The surface this nanobody covered was a helical patch on a DUF1465 family protein from Sphingomonas. One stretch of the target's sequence supplied acidic side chains alongside nonpolar ones, and a distant stretch added a largely hydrophobic face with charges at one end.

The target sequence: MHRHLIESVYSEAMVLADEMRHYCEHQSPIDAAHLDPMTGVLLSCESLRLTTRLMHLLAWLLGHRAWAAGEVDSGPGRLPALPETSDSVRLRLPDAARALIAIGEALYRRAGALDVAMIAGPRPASPARALQQRLAVDLRG

The starting nanobody: QVQLVESGGGLVQAGGSLRLSCAASGSISSAYRMGWYRQAPGKQRELVAAIILGDYTAYADSVKGRFTLSRDNAKNTVYLQMNSLKPEDTAVYYCNVRNGDEYWGQGTQVTVSS

The predicted pose of the binder on its target:
Amino acid sequence: MHRHLIESVYSEAMVLADEMRHYCEHQSPIDAAHLDPMTGVLLSCESLRLTTRLMHLLAWLLGHRAWAAGEVDSGPGRLPALPETSDSVRLRLPDAARALIAIGEALYRRAGALDVAMIAGPRPASPARALQQRLAVDLRG
Amino acid sequence: QVQLVESGGGLVQAGGSLRLSCAASGSISSAYRMGWYRQAPGKQRELVAAIILGDYTAYADSVKGRFTLSRDNAKNTVYLQMNSLKPEDTAVYYCNVRNGDEYWGQGTQVTVSS
């Protein structure tokens, strides 16, 4: 059930990471040239915050994918709570940066809801790990 | 493969309007990013407007309130309505689509005279 939701979020996270990289390499310097120095520093700080959010999100997603593939014995830990950018900060930023932040925050909220849903339900073993465990039991038993 | 064909560029006086169109040879309904970039002589290509991840539209600060990006998925076309044009908007405008691969149009010249 949750496998396709994990893969969907993973695909969107990979696209967002690539779009953020593209923004930072090609557009962020242009946007920054039109900003006062304080807002330019703010843009840099918020870009780092989004990068950090993506790092946490991708680590959590890769943990679930590794679990599903039988590469680890259990899923990742809980997705950490991360503060969202305030409206006062957000409204000062270039529109492209604001959009990327909003997309990242929405995606992180979706992952958070999925994290909670996976805790609330029964916790099935990884399909590949369950097979490995059945084989180990059969050999002992 | 997606091929992109721009049209609608030209010469216009300051304060005027143009509508750029970008027709795609394939479906754009699932594209990750679609929009317009521009390049003035001696400058790097810069974002003008883009729809990002289907739902978010971003504009360069210099065009916000004057330009409007839209799309028609049934026609596989993205549009840029450019109002209140200024001489600094003079550039070659490129259509861009990303859907796992990245595609660029040939460019259409927009020239705004004072």
């Amino acid at each position: 059930m949750h496998r396709h939701l994990i893969e969907s979020v993973y695909s969107e996270a990979m696209v967002l990471a690539d779009e953020m990289r593209h923004y930072c390499e090609h557009q962020s310097p242009i946007d920054a040239a039109h900003l006062d120095p304080m807002t330019g520093v703010l843009l840099s700080c918020e870009s780092l915050r989004l990068t950090t959010r993506l790092m946490h999100l991708l680590a959590w997603l890769l943990g679930h994918r590794a679990w599903a593939a039988g590469e680890v014995d259990s899923g990742p830990g809980r997705l950490p709570a991360l503060p969202e950018t305030s409206d006062s900060v957000r409204l000062r930023l270039p529109d492209a940066a604001r959009a990327l932040i909003a997309i990242g925050e929405a995606l992180y909220r979706r992952a958070g809801a999925l994290d909670v849903a996976m805790i609330a339900g029964p916790r099935p073993a990884s399909p590949a790990r369950a097979l490995q465990q059945r084989l180990a039991v059969d050999l002992r038993g | 493969q997606v091929q992109l064909v721009e049209s609608g560029g030209g010469l216009v006086q300051a304060g005027g309007s143009l509508r750029l169109s970008c027709a795609a040879s394939g479906s754009i309904s699932s594209a990750y990013r679609m929009g317009w970039y521009r390049q003035a002589p001696g400058k790097q290509r810069e974002l003008v407007a883009a729809i990002i991840l289907g739902d978010y539209t971003a504009y360069a600060d210099s065009v916000k309130g004057r330009f409007t990006l839209s799309r028609d998925n049934a026609k596989n076309t993205v549009y840029l309505q450019m109002n209140s044009l200024k001489p600094e908007d003079t550039a070659v405008y490129y259509c861009n689509v990303r859907n796992g691969d990245e595609y660029w149009g040939q460019g259409t010249q927009v020239t705004v005279s004072s």

Residues are numbered sequentially along each chain, without an antibody numbering scheme. All structures and binding effects here are computed estimates that only experiments could confirm.

In the starting model, the binder's R33 and R98 formed salt bridges in the target's acidic patch, D18 and E19. The binder's CDR2 lay across the target's V15, L16, A96 and I103, while its framework reached the target's Q27 and I30. A script chose the replacements, and each variant was built from and compared with the current lead, the best design up to that point.

## Variant 1: Y32→Q/Y56→H

Following Y32→Q/Y56→H, in CDR1 and CDR2 respectively, the target was predicted to be bound better than by the starting design. The binder's Y32 had only rested against the target's V15. Glutamine kept that contact, reached the target's E19 and hydrogen-bonded to both D18 and E19. Its amide can donate hydrogen bonds to carboxylates, which suits an acidic patch.

The binder's H56 held on to the target's I103 but gave up tyrosine's contact with A102, and the binder's A58 newly touched the target's D95. The hydrogen bonds were a plausible source of the gain, though this pair could not apportion credit. Both replacements were carried forward.

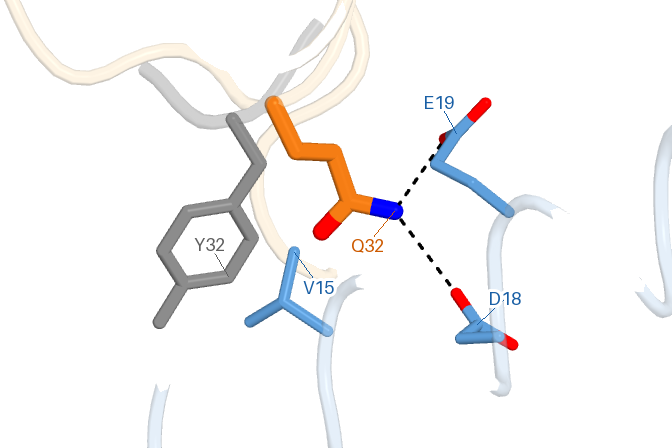
The binder's Y32→Q beside the target's V15, D18 and E19, with the old side chain gray, the new one orange and target residues blue. Dashes in these pictures mark polar contacts in a single prediction; the description keeps to bonds found in a majority of the models.

## Variant 2: I52→H/L53→G

The way I read the models, I52→H/L53→G in CDR2 was a large loss for binding. The binder's I52 had leaned on the target's I103, and L53 on V15, L16 and I103. The variant settled into a different pose, with H52 against the target's A96 and L100, and G53 only grazing Q27.

Glycine has no side chain to cover a hydrophobic surface, so removing the leucine may have cost the loop an anchor. The more polar histidine could also have contributed. Neither replacement was kept.

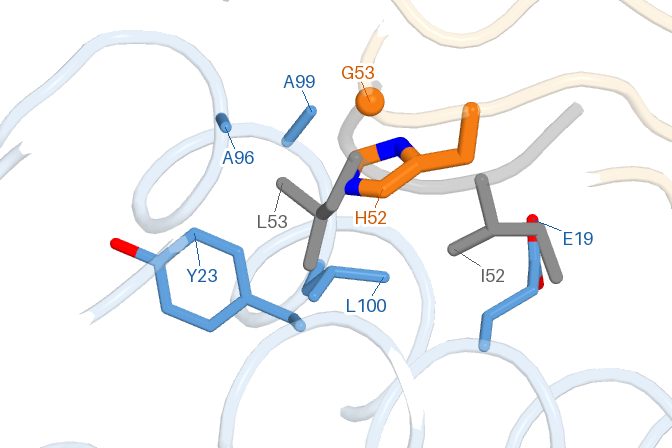
The binder's I52→H/L53→G, with the old binder laid onto the new pose, near the target's E19, Y23, A96, A99 and L100.

## Variant 3: R33→Y/A58→Y

With R33→Y/A58→Y, predicted engagement with the target faded sharply. In the current lead, R33 in CDR1 made a salt bridge with the target's E19 and a hydrogen bond to H22, while A58 in CDR2 sat against the target's D95 and A96.

The variant could not be placed reliably, so there were no new contacts to interpret. One tyrosine removed a positive charge and the other put a large ring where a methyl group had been. Either might have been responsible, and the current lead stayed.

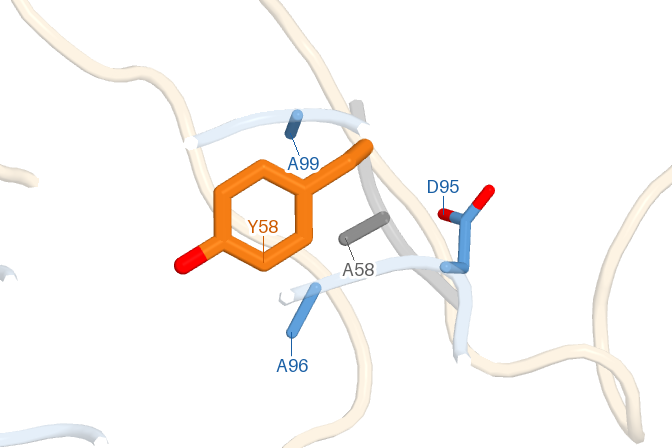
The binder's A58→Y with the target's D95, A96 and A99.

## Variant 4: R98→Q

For the R98→Q variant in CDR3, modelled binding persisted about unchanged. The binder's arginine had formed salt bridges with the target's D18 and E19 and touched H22, but it also lay close to the target's positively charged R21. Glutamine made a hydrogen bond to D18 instead. Elsewhere, the binder's D61 came near the like-charged D95 of the target.

Losing attraction and repulsion together may have roughly balanced out, a reminder that a salt bridge's value depends on its neighbours. With no clear gain, the binder kept R98.

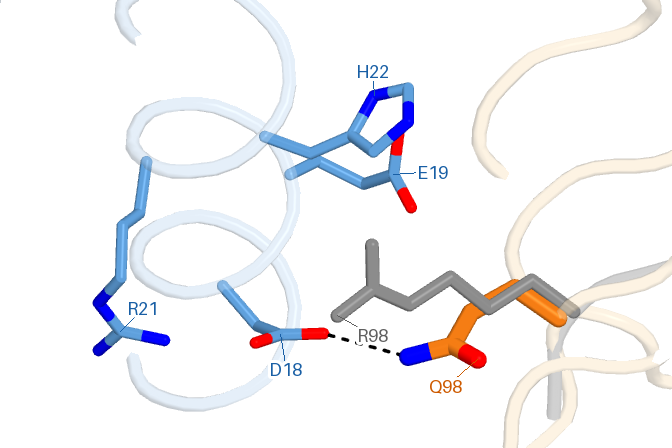
The binder's R98→Q among the target's D18, E19, R21 and H22.

## Variant 5: A58→V

For A58→V, the computed effect on binding was favorable. Valine touched the same target residues as alanine had, D95 and A96, and the binder's I52 gained a contact with the target's L100.

Valine adds a little nonpolar bulk while staying short, so it probably filled this space more snugly and may have helped settle the rest of CDR2. The variant became the current lead.

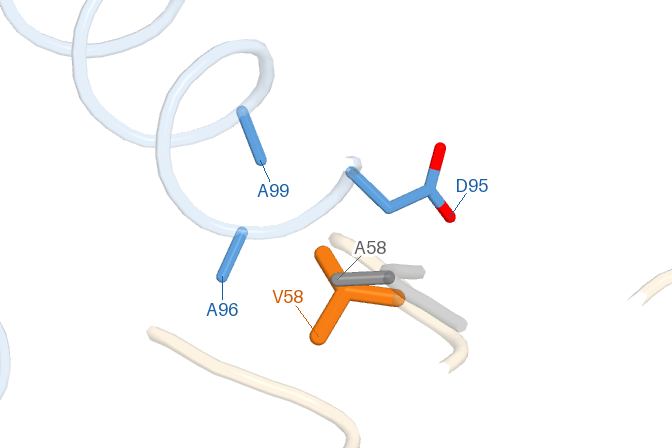
The binder's A58→V next to the target's D95, A96 and A99.

## Variant 6: L53→I/V58→M

After L53→I/V58→M, the target was expected to be bound far less well than by the current lead. The binder's L53 had been nestled among the target's V15, L16, E19 and I103, with V58 against D95 and A96. No dependable arrangement emerged for the variant.

Both replacements preserved hydrophobic character but altered shape: isoleucine branches closer to the backbone than leucine, and methionine is longer than valine. A poor fit at either site could explain the result. Both were dropped.

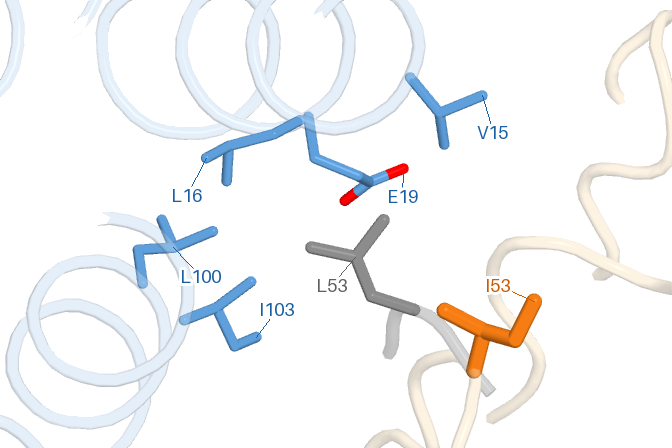
The binder's L53→I, with the variant laid onto the earlier design's pose, near the target's V15, L16, E19, L100 and I103.

## Variant 7: R33→L/I52→L

As I see it, R33→L/I52→L was a major predicted loss for binding. The binder's R33 had engaged the target's E19 and H22, and I52 had rested on L100. The modelling left the variant's position on the target uncertain.

Leucine can form neither arginine's salt bridge nor its hydrogen bond, which made position 33 the likelier cause. The subtler change at 52 was not tested alone, however. The current lead was retained.

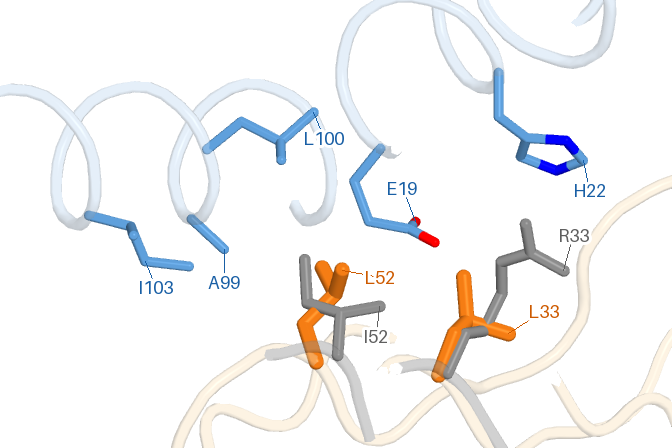
The binder's R33→L/I52→L, with the variant laid onto the earlier design's pose, near the target's E19, H22, A99, L100 and I103.

## Variant 8: R33→Y

The R33→Y variant's engagement with the target likely weakened a great deal. Where the binder's arginine had paired with the target's E19 and hydrogen-bonded to H22, the tyrosine version yielded no trustworthy complex.

Here the replacement stood alone, showing that it could upset the prediction without the second tyrosine of variant 3. Tyrosine can hydrogen-bond, but it is rigid and uncharged, and this site seemed to call for a flexible, positive side chain. R33 stayed.

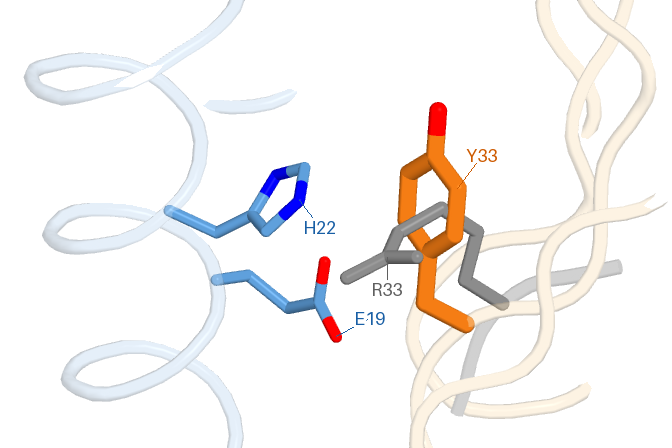
The binder's R33→Y beside the target's E19 and H22.

## Variant 9: V58→K/R98→S

For V58→K/R98→S, predicted binding deteriorated severely. The binder's V58 had lain against the target's D95 and A96, and its R98 had formed a salt bridge with D18 near the target's R21. The variant found no convincing placement.

A lysine near the target's D95 might look attractive, but its long, charged side chain may not have fitted where valine did. Serine also removed a salt bridge and is much shorter than the glutamine tolerated earlier. The two effects could not be separated, and neither replacement was adopted.

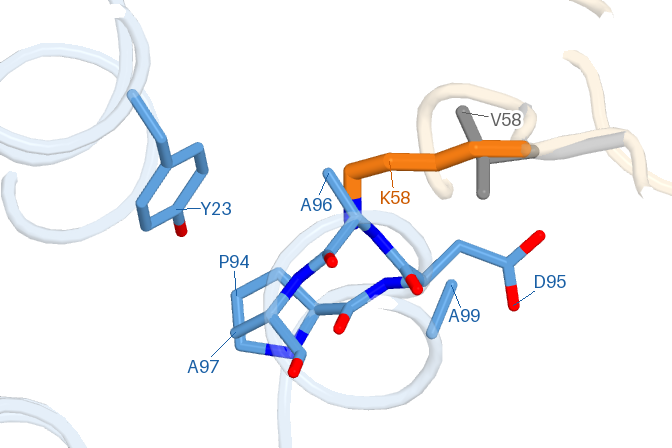
The binder's V58→K, with the variant laid onto the earlier design's pose, near the target's Y23, P94, D95, A96, A97 and A99.

## Variant 10: M34→V/D101→G

The modelled effect of M34→V/D101→G, in CDR1 and CDR3 respectively, was favorable for binding. Neither binder position made steady contact with the target before or after, so the contacts did not explain the gain.

Valine might have changed the support beneath the neighbouring R33. Glycine might have freed CDR3, and it removed a negative charge from a binder facing an acidic patch. These were only possibilities, and both replacements entered the current lead together.

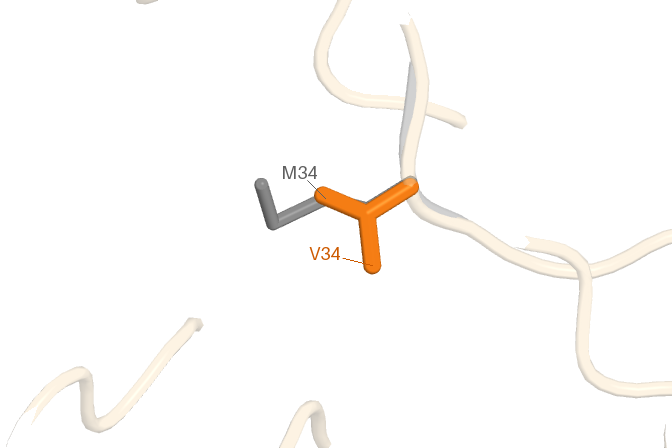
The binder's M34→V, with no target residue close enough to be drawn.

## Variant 11: L53→V/V58→L

Following L53→V/V58→L, the target was predicted to be held much more weakly than by the current lead. The binder's L53 had spanned the target's V15, L16, E19 and I103, and V58 had met D95 and A96. With the two exchanged, the complex could not be modelled with confidence.

The binder's composition was identical, so the placement of bulk evidently mattered. Valine may have been too short at 53, leucine too large at 58, or both. The exchange was discarded.

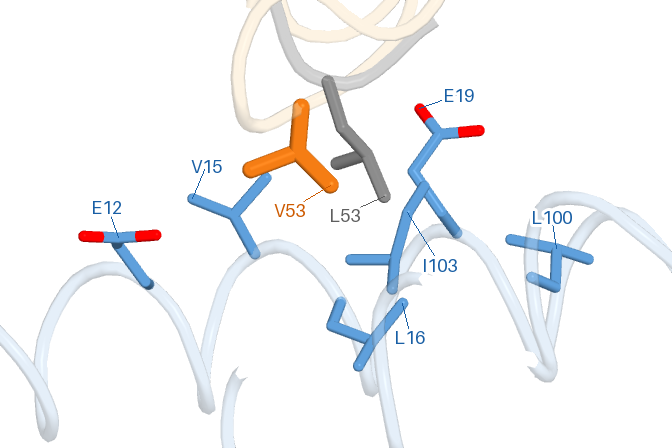
The binder's L53→V with the target's E12, V15, L16, E19, L100 and I103.

## Variant 12: L53→I/V58→Y

By my reading of the prediction, L53→I/V58→Y was a heavy loss for binding. The binder's I53 kept the target's V15 and L16 and picked up E12, but lost leucine's contacts with E19 and I103. The binder's Y58 left the target's D95, touched A96 and A99, and hydrogen-bonded to E19.

Other contacts disappeared too: the hydrogen bonds from the binder's Q32 to the target's E19 and from R33 to H22, and the contact of the binder's E46 with the target's I30. The new hydrogen bond apparently could not make up for this wider disturbance. The current lead stood.

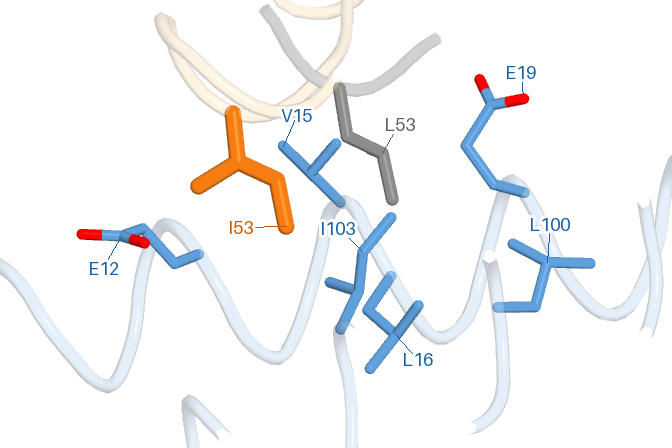
The binder's L53→I with the target's E12, V15, L16, E19, L100 and I103.

## Variant 13: Q32→Y/V58→E

With Q32→Y/V58→E, computed engagement with the target fell away steeply. The binder's Q32 had hydrogen-bonded to the target's D18 and E19, while V58 had touched D95 and A96. The variant gave no reliable binding geometry.

Restoring tyrosine removed the amide that served the acidic patch, and glutamate would have brought a negative charge close to the target's D95. Both were plausible liabilities, and neither was carried forward.

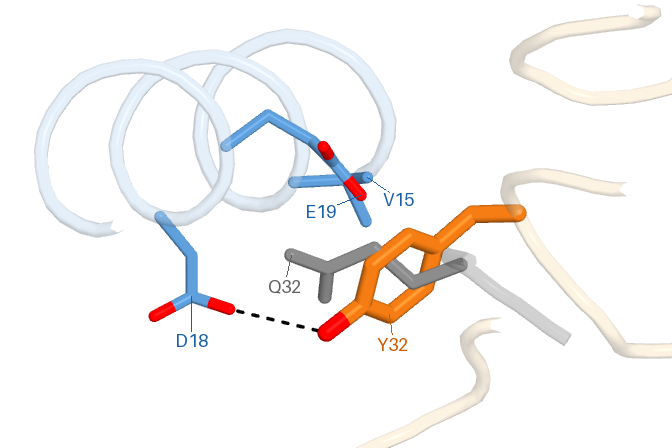
The binder's Q32→Y near the target's V15, D18 and E19.

## Variant 14: R33→Q

For the R33→Q variant, binding probably deteriorated greatly. The binder's glutamine only brushed the target's E19 and H22, without arginine's salt bridge or hydrogen bond.

Glutamine is polar and flexible, but shorter and neutral. Together with the tyrosine and leucine results, this suggested that the site needed arginine's charge, its reach, or both. The same replacement had made little difference at the binder's position 98, so the two arginines were not equally dispensable. R33 was kept.

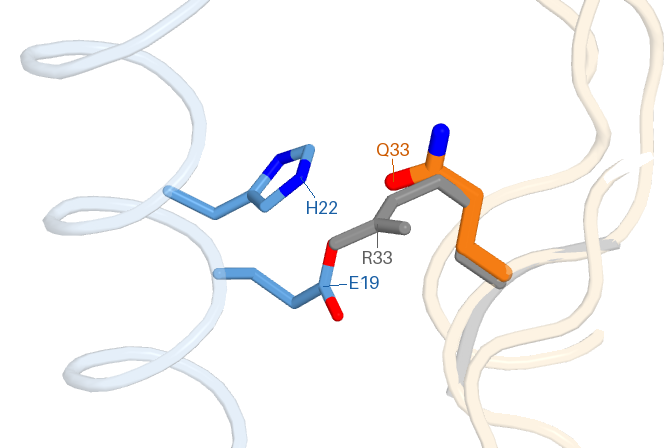
The binder's R33→Q facing the target's E19 and H22.

## Variant 15: Q32→Y

The predicted effect of Q32→Y on binding was strongly unfavorable. The binder's tyrosine touched only the target's V15, giving up the hydrogen bonds to D18 and E19, and the binder's L53 also lost contact with E19.

There were compensations: the binder's H56 reached the target's A99, and its R98 gained a salt bridge with E19 and moved away from R21. They were evidently not enough. This single reversal showed that Q32 mattered in the current lead, probably through its hydrogen bonds, and it stayed.

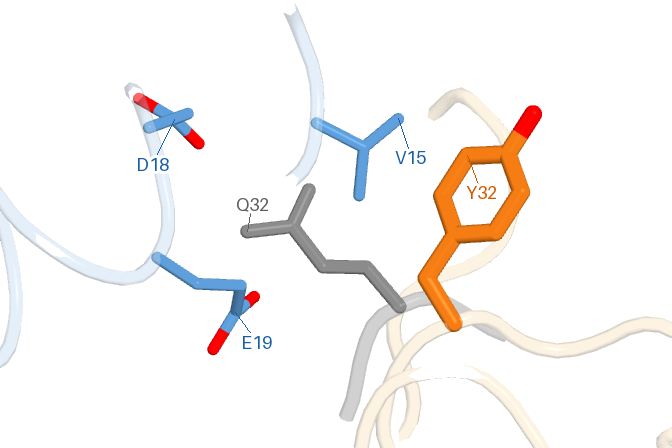
The binder's Q32→Y alongside the target's V15, D18 and E19.

## The final design and what the target wants

The best design overall was variant 10, carrying Y32→Q/M34→V/Y56→H/A58→V/D101→G relative to the start. It was predicted to bind far better than the starting nanobody, with a confidently modelled interface.

The final sequence: QVQLVESGGGLVQAGGSLRLSCAASGSISSAQRVGWYRQAPGKQRELVAAIILGDHTVYADSVKGRFTLSRDNAKNTVYLQMNSLKPEDTAVYYCNVRNGGEYWGQGTQVTVSS

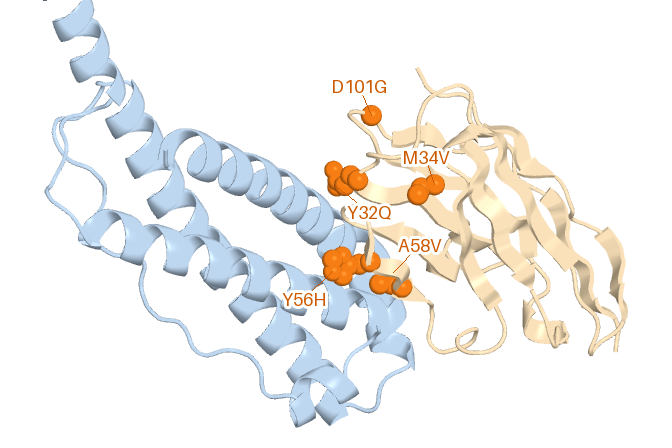
The whole final complex, with the target pale blue, the binder pale orange and side chains that differ from the start as orange spheres.

At the target's acidic patch, the predictions favored glutamine at binder position 32, hydrogen-bonding to D18 and E19, and arginine at 33, engaging E19 and H22. Binder position 98, near the target's R21, accepted either arginine or glutamine.

On the hydrophobic face, they favored keeping the binder's I52 against the target's L100 and its L53 across V15, L16 and I103. Valine was preferred to alanine at binder position 58, beside the target's D95 and A96. The binder's H56, V34 and G101 belonged to improved designs but were never tested singly. Its E46, L47, Y59 and K64 made further contacts and were never varied.

The predictions argued most directly against tyrosine at binder position 32 and against replacing R33 with a neutral side chain. Every variant that changed I52 or L53, or put something larger than valine at 58, also fared far worse, though each carried two replacements. Overall, the models favored hydrogen-bond donors and a well-placed positive charge at the acidic patch, with closely fitted nonpolar side chains beside it.